# Binding the Proline-Flanked Loop of a DUF1854 Domain-Containing Protein

One phenylalanine gives this site its character. It sits in an exposed loop of the target with a proline on each side, and a second phenylalanine follows two residues later. Aromatic rings like these offer a binder greasy surface, while the loop's backbone offers places for hydrogen bonds. The target is a DUF1854 domain-containing protein from Thermoprotei, and the binder is a minibinder of 70 residues.

Every structure and every outcome below is computed, and none has been measured in a laboratory.

Target sequence: MSLQEFIKKLNLVDPKKVQIIYDEKRNALKILVDGVKYYNIVPRKPFPFSRPYFIIFADKEGAEVCAVKDYRELDKDSREALEKMLSRIYFIPLIKKIKKIVYRAGEYVWLVETDRGEREFVARGRKSIQYFPGGRIIIFDKYDNVYELRLDKLDKKSMEYLALIL

Starting binder sequence: MKKYRLAIYYAVKDEDEDEYTFGTIVEDVEFSSYNRFLAYADSKAEKLMDEYKSKGKEVFVSVKPYDEVN

Here is the predicted structure of the unmutated complex.
Amino acid sequence: MSLQEFIKKLNLVDPKKVQIIYDEKRNALKILVDGVKYYNIVPRKPFPFSRPYFIIFADKEGAEVCAVKDYRELDKDSREALEKMLSRIYFIPLIKKIKKIVYRAGEYVWLVETDRGEREFVARGRKSIQYFPGGRIIIFDKYDNVYELRLDKLDKKSMEYLALIL
Amino acid sequence: MKKYRLAIYYAVKDEDEDEYTFGTIVEDVEFSSYNRFLAYADSKAEKLMDEYKSKGKEVFVSVKPYDEVN
Repeated sequence: MSLQEFIKKLNLVDPKKVQIIYDEKRNALKILVDGVKYYNIVPRKPFPFSRPYFIIFADKEGAEVCAVKDYRELDKDSREALEKMLSRIYFIPLIKKIKKIVYRAGEYVWLVETDRGEREFVARGRKSIQYFPGGRIIIFDKYDNVYELRLDKLDKKSMEYLALIL
Repeated sequence: MKKYRLAIYYAVKDEDEDEYTFGTIVEDVEFSSYNRFLAYADSKAEKLMDEYKSKGKEVFVSVKPYDEVN
């Protein structure tokens, strides 16, 4: 792979120059980048846990078209379209509050409030927890469903529950 | 356990130089789930980037976590 081919694969574009429409029937995006239209585009998160706002746009054969460093800088309609498709690809509820953690038969039962509603799940201890930069924690439940929490955004009671496990 | 393939493509240079060094890491790994594999791939790529940045180098990384391998 040449340097130019590698750099072109990472074609970082200004999010403000990108317009996105979600084509629900095709489960794909239509994007307009600097006056050029692309169809049947699929968004991908190369860093879904450490850099969740970094998006690569590729065709269905995997050829990368462009990337945005932070999709939160897209215009409102484009961001909503992108987020709708991303939510069907990546399901990672963000824990806002830990209501309860109880230890039962070698397992921990969590009751949490998330951005996707209240959830109850079972986790098996320290191997269920993975740390990422910026105070991000990923929790795997018993079936390897994933939940995210941010240490700097938890209330005192939530931190007290979490500390008993760590 | 499920088998997965991870490819990480990267380009690295000193900030005061024009020449890039290219690298590829390809791994066949086993994890209980795709989500466990994604977390591994994310963490590995992030550590690679941090290692080069701590040495004062520019680094570009492209990560390709493949679907499950039979």

The central phenylalanine is target Phe47, flanked by Pro46 and Pro48, with Phe49 and Ser50 just beyond. On one side lies a helix carrying Leu3, Phe6 and Ile7. On the other, strands present Gln130, Phe132, Phe140 and the acidic Asp144. The starting binder lays its first helix over the loop and the strands, and its own strands near the target's helix.

Each variant below is made from the running best, the most favorably predicted design so far. A variant that beats it takes its place; otherwise the running best stays as it is.

## A39F, F60M and D67P

What happens when the binder's first helix gains a phenylalanine at position 39, while strand residue Phe60 becomes methionine and loop residue Asp67 becomes proline?

The variant with A39F, F60M and D67P is predicted to strengthen binding, and it becomes the running best. Ala39 touches target Phe49 and Phe140; Phe39 keeps both and adds Gln130 and Phe132. Met60 still packs against target Phe6 and also meets Leu10. Residue 67 has no steady target contact before or after. The larger aromatic surface at 39 probably suits this greasy patch, but the three replacements arrive together, so none can claim the gain.

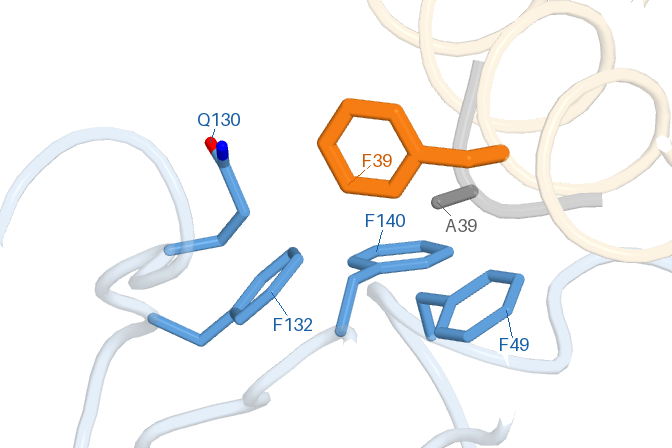
Close-up of A39F, with the old side chain gray, the new one orange and target residues Phe49, Gln130, Phe132 and Phe140 blue. The close-ups each come from a single predicted structure, whose polar contacts are dashed; the text goes by what most predictions agree on, which may be fewer bonds.

## F39W

If phenylalanine fits at position 39, how does the still larger tryptophan do?

F39W is expected to hurt binding, so Phe39 stays. The contacts alone would not suggest this: Trp39 keeps Phe49, Gln130, Phe132 and Phe140 and adds target Ile138, and the neighboring binder Leu38 gains Phe49. The one listed loss is at a distance, where binder Lys64 no longer forms its salt bridge with target Glu64. Perhaps the bulkier side chain is harder to accommodate here, but the contacts do not settle it.

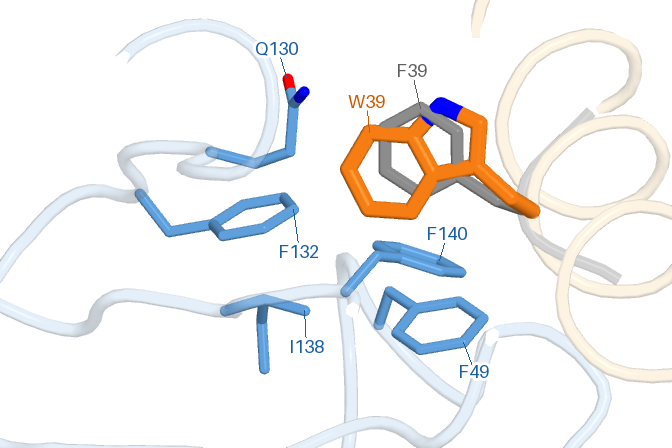
Close-up of F39W, with target residues Phe49, Gln130, Phe132, Ile138 and Phe140.

## N35R, E46W and K53W

Can the first helix take three larger side chains at once: arginine at 35, and tryptophan at 46 and 53?

The variant with N35R, E46W and K53W is much less likely to bind, by the model, and the running best is kept. Before the change, Asn35 hydrogen-bonds to the backbone of target Asp144 and packs against Val146. Glu46 touches Phe47, hydrogen-bonds to Ser50 and pairs with the positive charge of Arg51. Lys53 sits near Arg51, a like charge. Afterward the model finds no placement it trusts, so there are no new contacts to read. The added bulk may be part of the trouble, though the three effects cannot be separated.

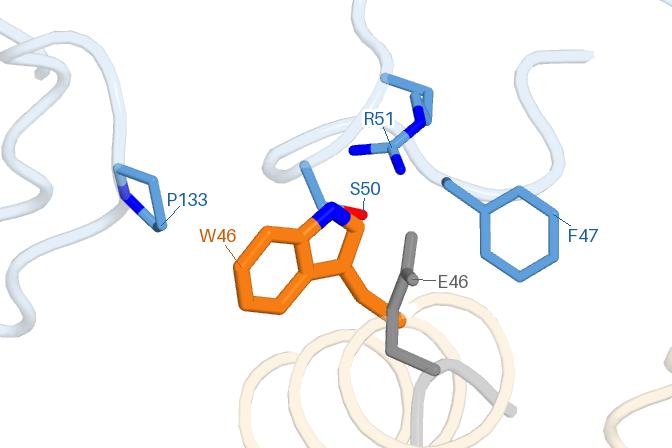
Close-up of E46W, with target residues Phe47, Ser50, Arg51 and Pro133.

## F22A, D42F and K64D

What if Phe22 on a strand shrinks to alanine, helix residue Asp42 becomes phenylalanine, and strand residue Lys64 switches its charge to become aspartate?

The variant with F22A, D42F and K64D is predicted to weaken binding severely, and it is not carried forward. In the running best, Phe22 packs against target Leu3 and Phe6. Asp42 lies along Phe47, Pro48, Phe49 and Ser50, hydrogen-bonding to the backbone of Phe49 and Ser50 and to the Ser50 side chain. Lys64 pairs with target Glu64, although target Lys9 and Arg44 are also near. No reliable pose emerges for the variant. A phenylalanine side chain cannot make Asp42's hydrogen bonds, which may contribute, but the blame remains shared.

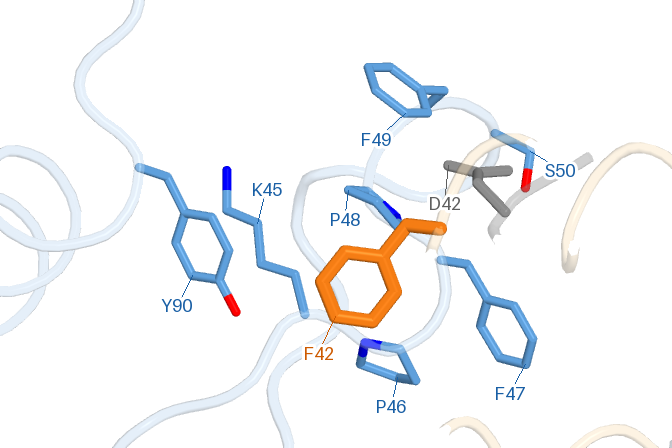
Close-up of D42F, with target residues Lys45, Pro46, Phe47, Pro48, Phe49, Ser50 and Tyr90.

## Y9F, A45S and E46L

How does the binder respond when strand residue Tyr9 loses its hydroxyl to become phenylalanine, and helix residues Ala45 and Glu46 become serine and leucine?

The variant with Y9F, A45S and E46L is expected to hurt binding badly, so the running best remains. Here Tyr9 packs only against target Met1, Ala45 rests on Phe47, and Glu46 has its contacts with Phe47, Ser50 and Arg51. The model cannot place the variant with confidence, so the fate of those contacts is unknown. Serine would bring a polar group up to greasy Phe47, a possible handicap, but nothing here isolates it from the other two replacements.

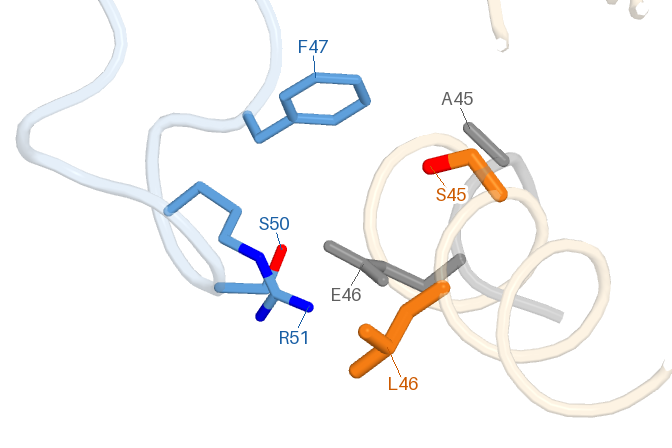
Close-up of E46L and A45S, with target residues Phe47, Ser50 and Arg51.

## K64N

What does strand residue Lys64 contribute, if it alone becomes the uncharged asparagine?

K64N is predicted to diminish binding by a wide margin, and Lys64 is retained. Lys64 has a mixed setting: it forms a salt bridge with target Glu64 while sitting near the positive charges of target Lys9 and Arg44. With asparagine the model loses its confident placement altogether. Because this is a single replacement, the result belongs to position 64. The likely reason is the missing positive charge, which asparagine cannot supply to Glu64.

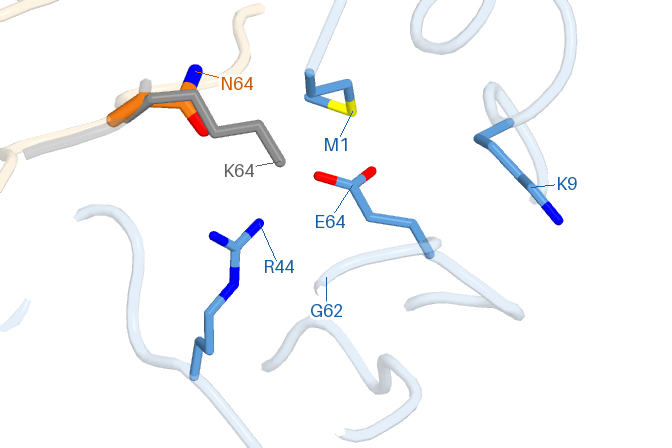
Close-up of K64N, with target residues Met1, Lys9, Arg44, Gly62 and Glu64.

## A11K

Could a long, charged lysine replace the small strand residue Ala11, which faces the target's helix?

A11K is less likely to bind, by the model, and Ala11 stays in the running best. The alanine packs against target Phe6. Lys11 gives that up and hydrogen-bonds to the backbone of Leu10 instead. Nearby contacts are reshuffled: binder Phe22 gains Ile7, Met60 trades Phe6 for Leu12, and Ser62 hydrogen-bonds to Glu64, while Tyr20 loses Leu3 and Val63 loses Phe47. One new polar contact may not repay the greasy ones lost.

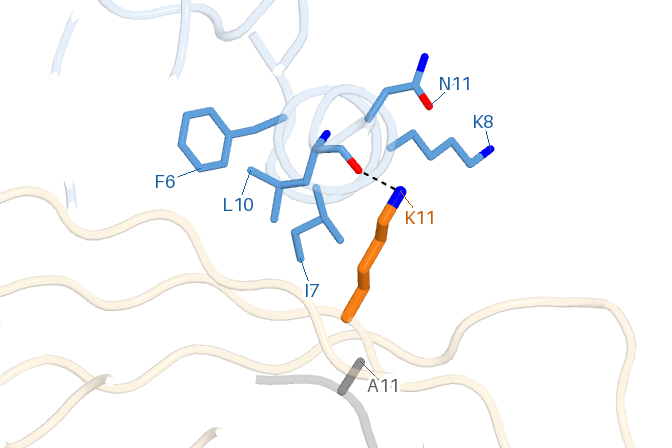
Close-up of A11K, with target residues Phe6, Ile7, Lys8, Leu10 and Asn11.

## E46Y, M60L and P65Y

What if tyrosine takes position 46 on the helix and position 65 on a strand, with leucine replacing Met60?

The variant with E46Y, M60L and P65Y is predicted to boost binding, and it becomes the running best. Tyr46 gives up the salt bridge with Arg51 and the contact with Phe47, packing against target Ser50 and Pro133. Leu60 keeps Phe6 but not Leu10. Pro65 has no steady contact, whereas Tyr65 packs against target Pro46 and hydrogen-bonds to its backbone. Binder Val69 also gains Ile89 and Tyr90. Tyrosine can offer both a ring and a hydroxyl, which plausibly suits the proline-flanked loop at 65, yet the gain belongs to the trio.

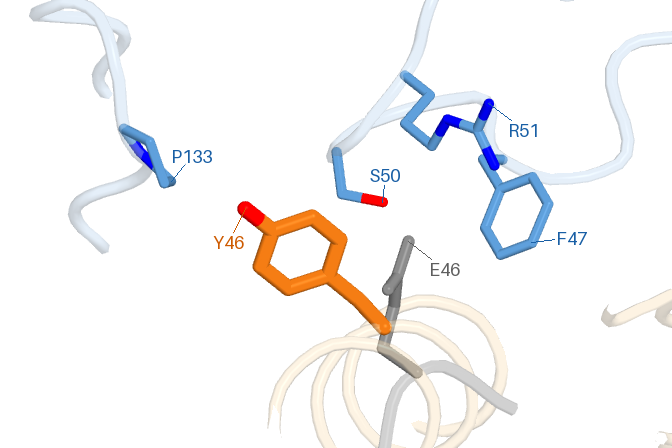
Close-up of E46Y, with target residues Phe47, Ser50, Arg51 and Pro133.

## A11K, on the new background

Does lysine at position 11 fare the same now that its surroundings have changed?

This time A11K is predicted to strengthen binding, and Lys11 joins the running best. The binder shifts on the target. Lys11 now packs against Ile7 and hydrogen-bonds to the backbone of Ile7, Lys8 and Leu10, a fuller set than lysine finds on the earlier background. Binder Tyr9 gains Leu3 and Ile7 and hydrogen-bonds to Glu64. In exchange, Tyr20 loses Leu3, Tyr46 loses Pro133 and Leu60 loses Phe6. The extra polar contacts probably help lysine pay its way here. The lesson is that a replacement's value depends on the design around it.

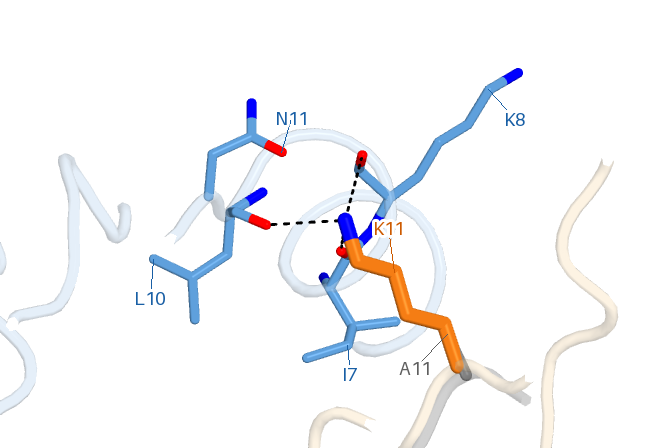
Close-up of A11K with the old binder laid onto the new pose, showing target residues Ile7, Lys8, Leu10 and Asn11.

## Y9K

Tyr9 now lies close to an acidic target residue, Glu64. Would a positively charged lysine serve better?

Y9K is predicted to weaken binding, so the tyrosine stays. Lysine does gain the salt bridge with Glu64, and it touches target Phe6. It loses the packing against Leu3 and Ile7, however, along with tyrosine's hydrogen bond to Glu64. Around it, Leu60 lets go of Ile7, and Lys64 of Leu3 and Phe6, while Tyr65 gains a hydrogen bond to the backbone of Lys45. The likely reading is that one charge pair does not make up for the lost aromatic ring.

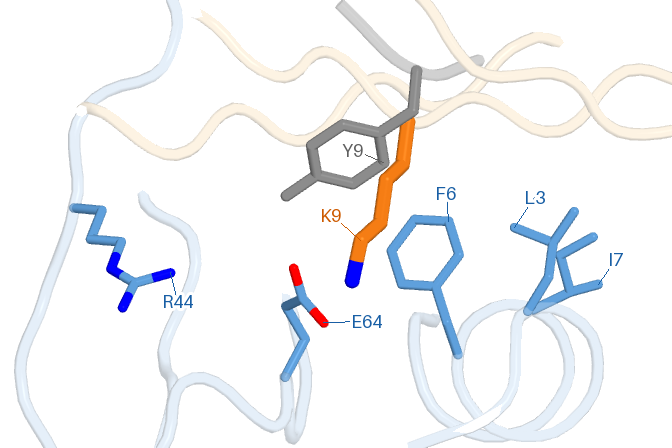
Close-up of Y9K, with target residues Leu3, Phe6, Ile7, Arg44 and Glu64.

## N35Q

Glutamine carries the same amide group as asparagine on a chain one carbon longer. Does that matter at helix position 35?

N35Q is expected to hurt binding, and Asn35 is kept. Gln35 still packs against target Val146 but no longer hydrogen-bonds to the backbone of Asp144. Farther off, Tyr65 loses its hydrogen bond to the backbone of Pro46, and Val69 loses Tyr90. The extra length probably puts the amide out of position for the Asp144 contact.

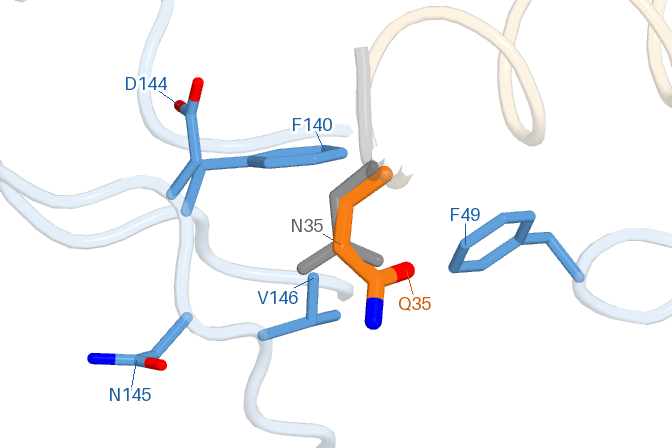
Close-up of N35Q, with target residues Phe49, Phe140, Asp144, Asn145 and Val146.

## F22Y, F39I and A45L

What if Phe22 gains a hydroxyl as tyrosine, Phe39 gives up its ring for isoleucine, and Ala45 grows into leucine?

The variant with F22Y, F39I and A45L is much less likely to bind, by the model, and the running best stands. Phe22 now packs against target Gln4, Ile7 and Lys8; Phe39 covers Phe49, Gln130, Phe132 and Phe140; Ala45 sits on Phe47. None of this can be followed into the variant, which has no dependable pose. Isoleucine lacks the aromatic ring that Phe39 lays on this patch, a plausible cost, but the replacements are not tested apart.

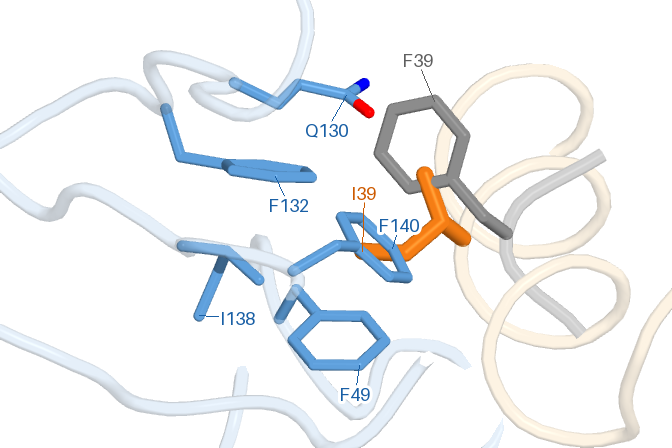
Close-up of F39I, with target residues Phe49, Gln130, Phe132, Ile138 and Phe140.

## D42E

Aspartate and glutamate share a negative charge. Can the longer one stand in at helix position 42?

D42E is predicted to weaken binding drastically, and Asp42 remains. Asp42 packs along Phe47, Pro48, Phe49 and Ser50, and hydrogen-bonds to the backbone of Phe49 and Ser50 as well as to the Ser50 side chain. With glutamate, the model has no trusted arrangement to show. Since the charge is unchanged, the extra length is the likely problem.

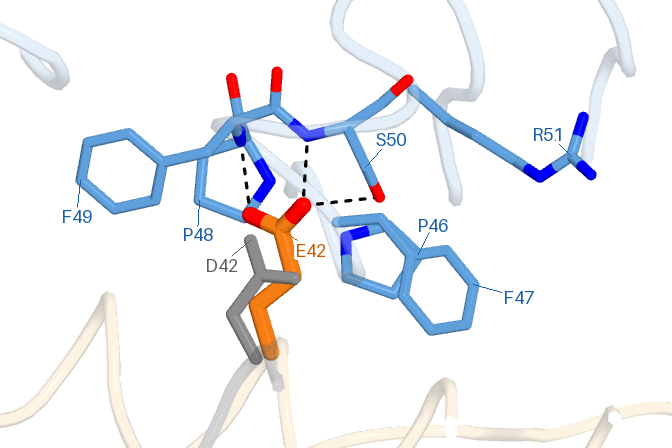
Close-up of D42E, with target residues Pro46, Phe47, Pro48, Phe49, Ser50 and Arg51.

## R36A

How much rests on helix residue Arg36, if alanine removes nearly all of its side chain?

R36A is expected to hurt binding very strongly, so the arginine is retained. Arg36 packs against target Phe140 and Asp144 and forms a salt bridge with Asp144. Alanine has neither the charge nor the reach to do this, which probably explains why the confident placement disappears.

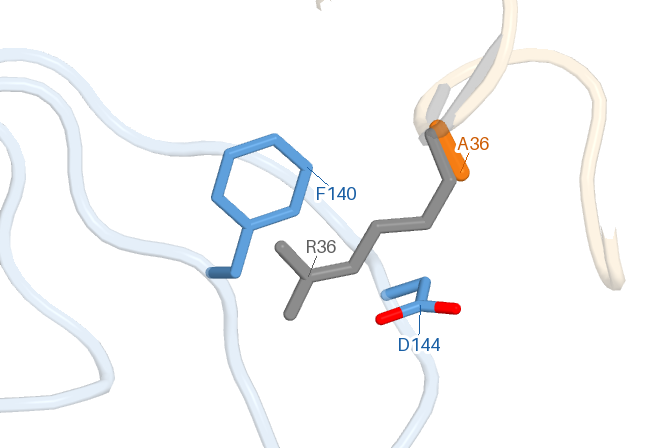
Close-up of R36A, the variant laid onto the earlier design's pose, with target residues Phe140 and Asp144.

## A7Q, Y9K and N70D

Does lysine at position 9 do better in company, with glutamine at strand position 7 and aspartate at the binder's last residue?

The variant with A7Q, Y9K and N70D is less likely to bind, by the model, and none of its replacements is adopted. Lys9 keeps Leu3 and Ile7 this time, forms a salt bridge with Glu64 and hydrogen-bonds to the backbone of Gly62. Gln7 finds no steady contact, and Asp70 trades packing on Val42 for a marginal brush with Arg88 and Ile89. Lys11 loses its hydrogen bonds to the backbone of Ile7 and Lys8, and Tyr46 loses Ser50, while Leu60 and Ser62 gain contacts. The loss of tyrosine's ring again fits the result, without proving it.

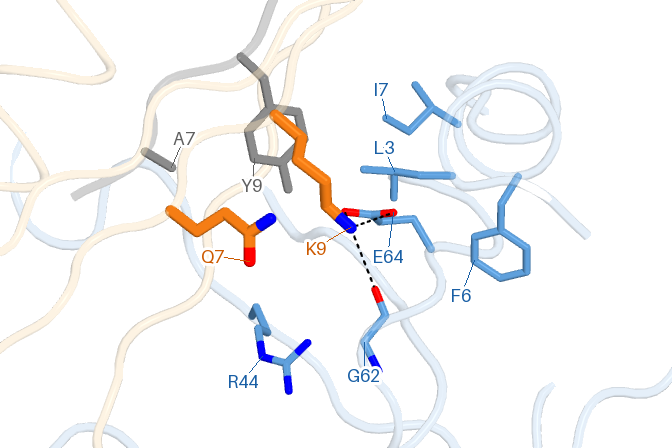
Close-up of Y9K and A7Q, with target residues Leu3, Phe6, Ile7, Arg44, Gly62 and Glu64.

## V26T

Can a replacement matter at strand residue 26, which does not reach the target?

V26T is predicted to boost binding, and Thr26 enters the running best. Neither valine nor threonine has a steady target contact, and the only listed change is a loss: Lys11 no longer hydrogen-bonds to the backbone of Lys8. The contacts therefore do not explain the improvement. Threonine is more polar than valine at a similar size, but how that would help is not visible here.

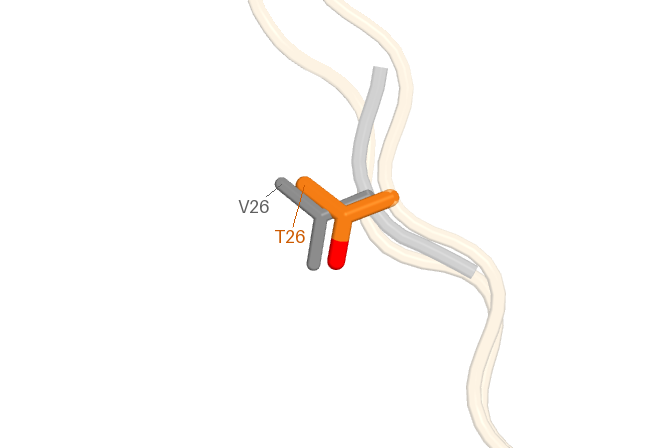
Close-up of V26T, where no target residue is close enough to be drawn.

## F22L

Is any greasy side chain good enough at strand position 22, or does the aromatic ring count?

F22L is predicted to weaken binding, and Phe22 stays. Phenylalanine packs against target Ile7 and Lys8; leucine keeps Lys8, swaps Ile7 for Gln4, and lets Lys11 regain its hydrogen bond to the backbone of Lys8. Leucine is greasy but has no ring, so the loss of aromatic surface beside Ile7 is a reasonable explanation.

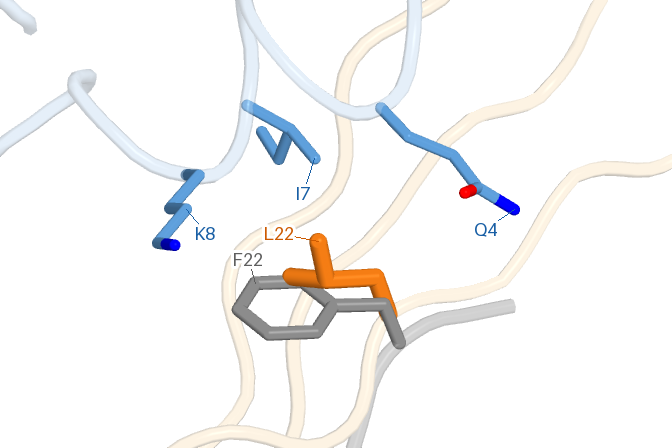
Close-up of F22L, with target residues Gln4, Ile7 and Lys8.

## N35Q, S62A and Y65H

What if glutamine returns at position 35, together with alanine at 62 and histidine at 65 on a strand?

The variant with N35Q, S62A and Y65H is predicted to diminish binding heavily, leaving the running best in place. Asn35 has its hydrogen bond to the backbone of Asp144, Ser62 only grazes Pro46, Ile56 and Glu64, and Tyr65 packs on Pro46 while hydrogen-bonding to its backbone. The model offers no pose to trust afterward. Losing the Asp144 contact may again play a part, but the larger drop cannot be assigned to any one replacement.

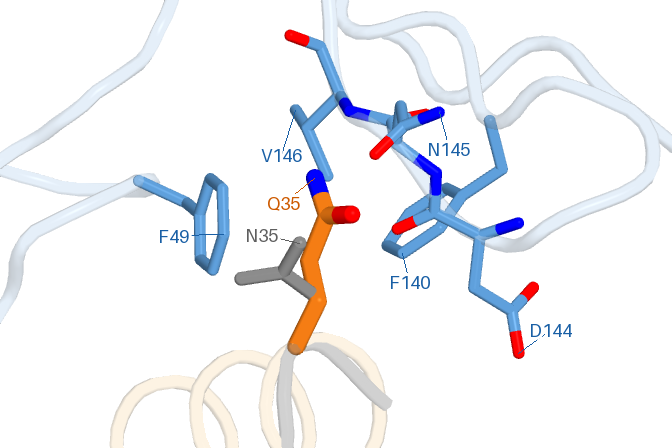
Close-up of N35Q, the variant laid onto the earlier design's pose, with target residues Phe49, Phe140, Asp144, Asn145 and Val146.

## The design that comes out ahead

The overall best is the design that takes up V26T. Relative to the start it carries A11K, V26T, A39F, E46Y, F60L, P65Y and D67P, and it is predicted to bind far better than the starting binder.

Final binder sequence: MKKYRLAIYYKVKDEDEDEYTFGTITEDVEFSSYNRFLFYADSKAYKLMDEYKSKGKEVLVSVKYYPEVN

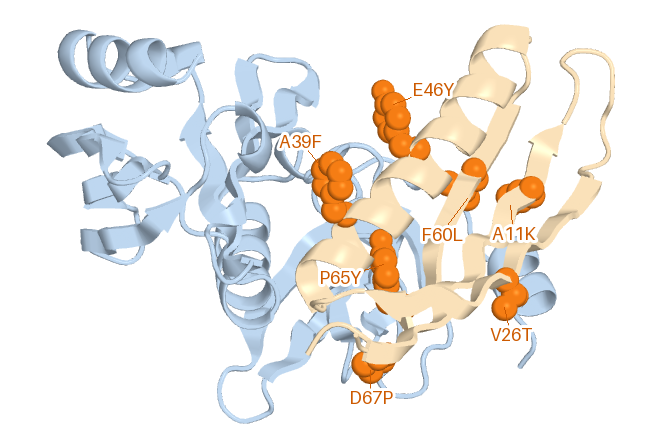
The whole final complex, with the target pale blue, the binder pale orange and the side chains that differ from the start shown as orange spheres.

## What this target wants from a binder

Around target Phe47, the predictions favor a short acid at binder position 42, where Asp42 hydrogen-bonds along Phe49 and Ser50. Even glutamate is costly there. Beside it, they favor phenylalanine at 39 against Phe49, Phe132 and Phe140; tryptophan alone does worse. Tyrosine at 65 suits Pro46 in the model, though it is only ever tested alongside other replacements.

At target Asp144, the predictions favor arginine at 36 for its charge and asparagine at 35 for its hydrogen bond to the backbone. Removing the first or lengthening the second is best avoided.

Along the target's helix and near Glu64, they favor aromatic side chains at 9 and 22 and a positive charge at 64. Lysine at 9 gains a charge pair but still falls short, and leucine at 22 is not an equal substitute. Lysine at 11 is favored only in the later background, so it is worth retesting whenever its neighbors change.

Some positions stay unsettled. Tyrosine at 46 comes in with a successful group, while tryptophan and leucine there appear only in groups that fail, so the position's own preference is unclear. The same caution covers serine and leucine at 45. Finally, V26T is a reminder that a residue away from the interface can shift the prediction for reasons the contacts do not show.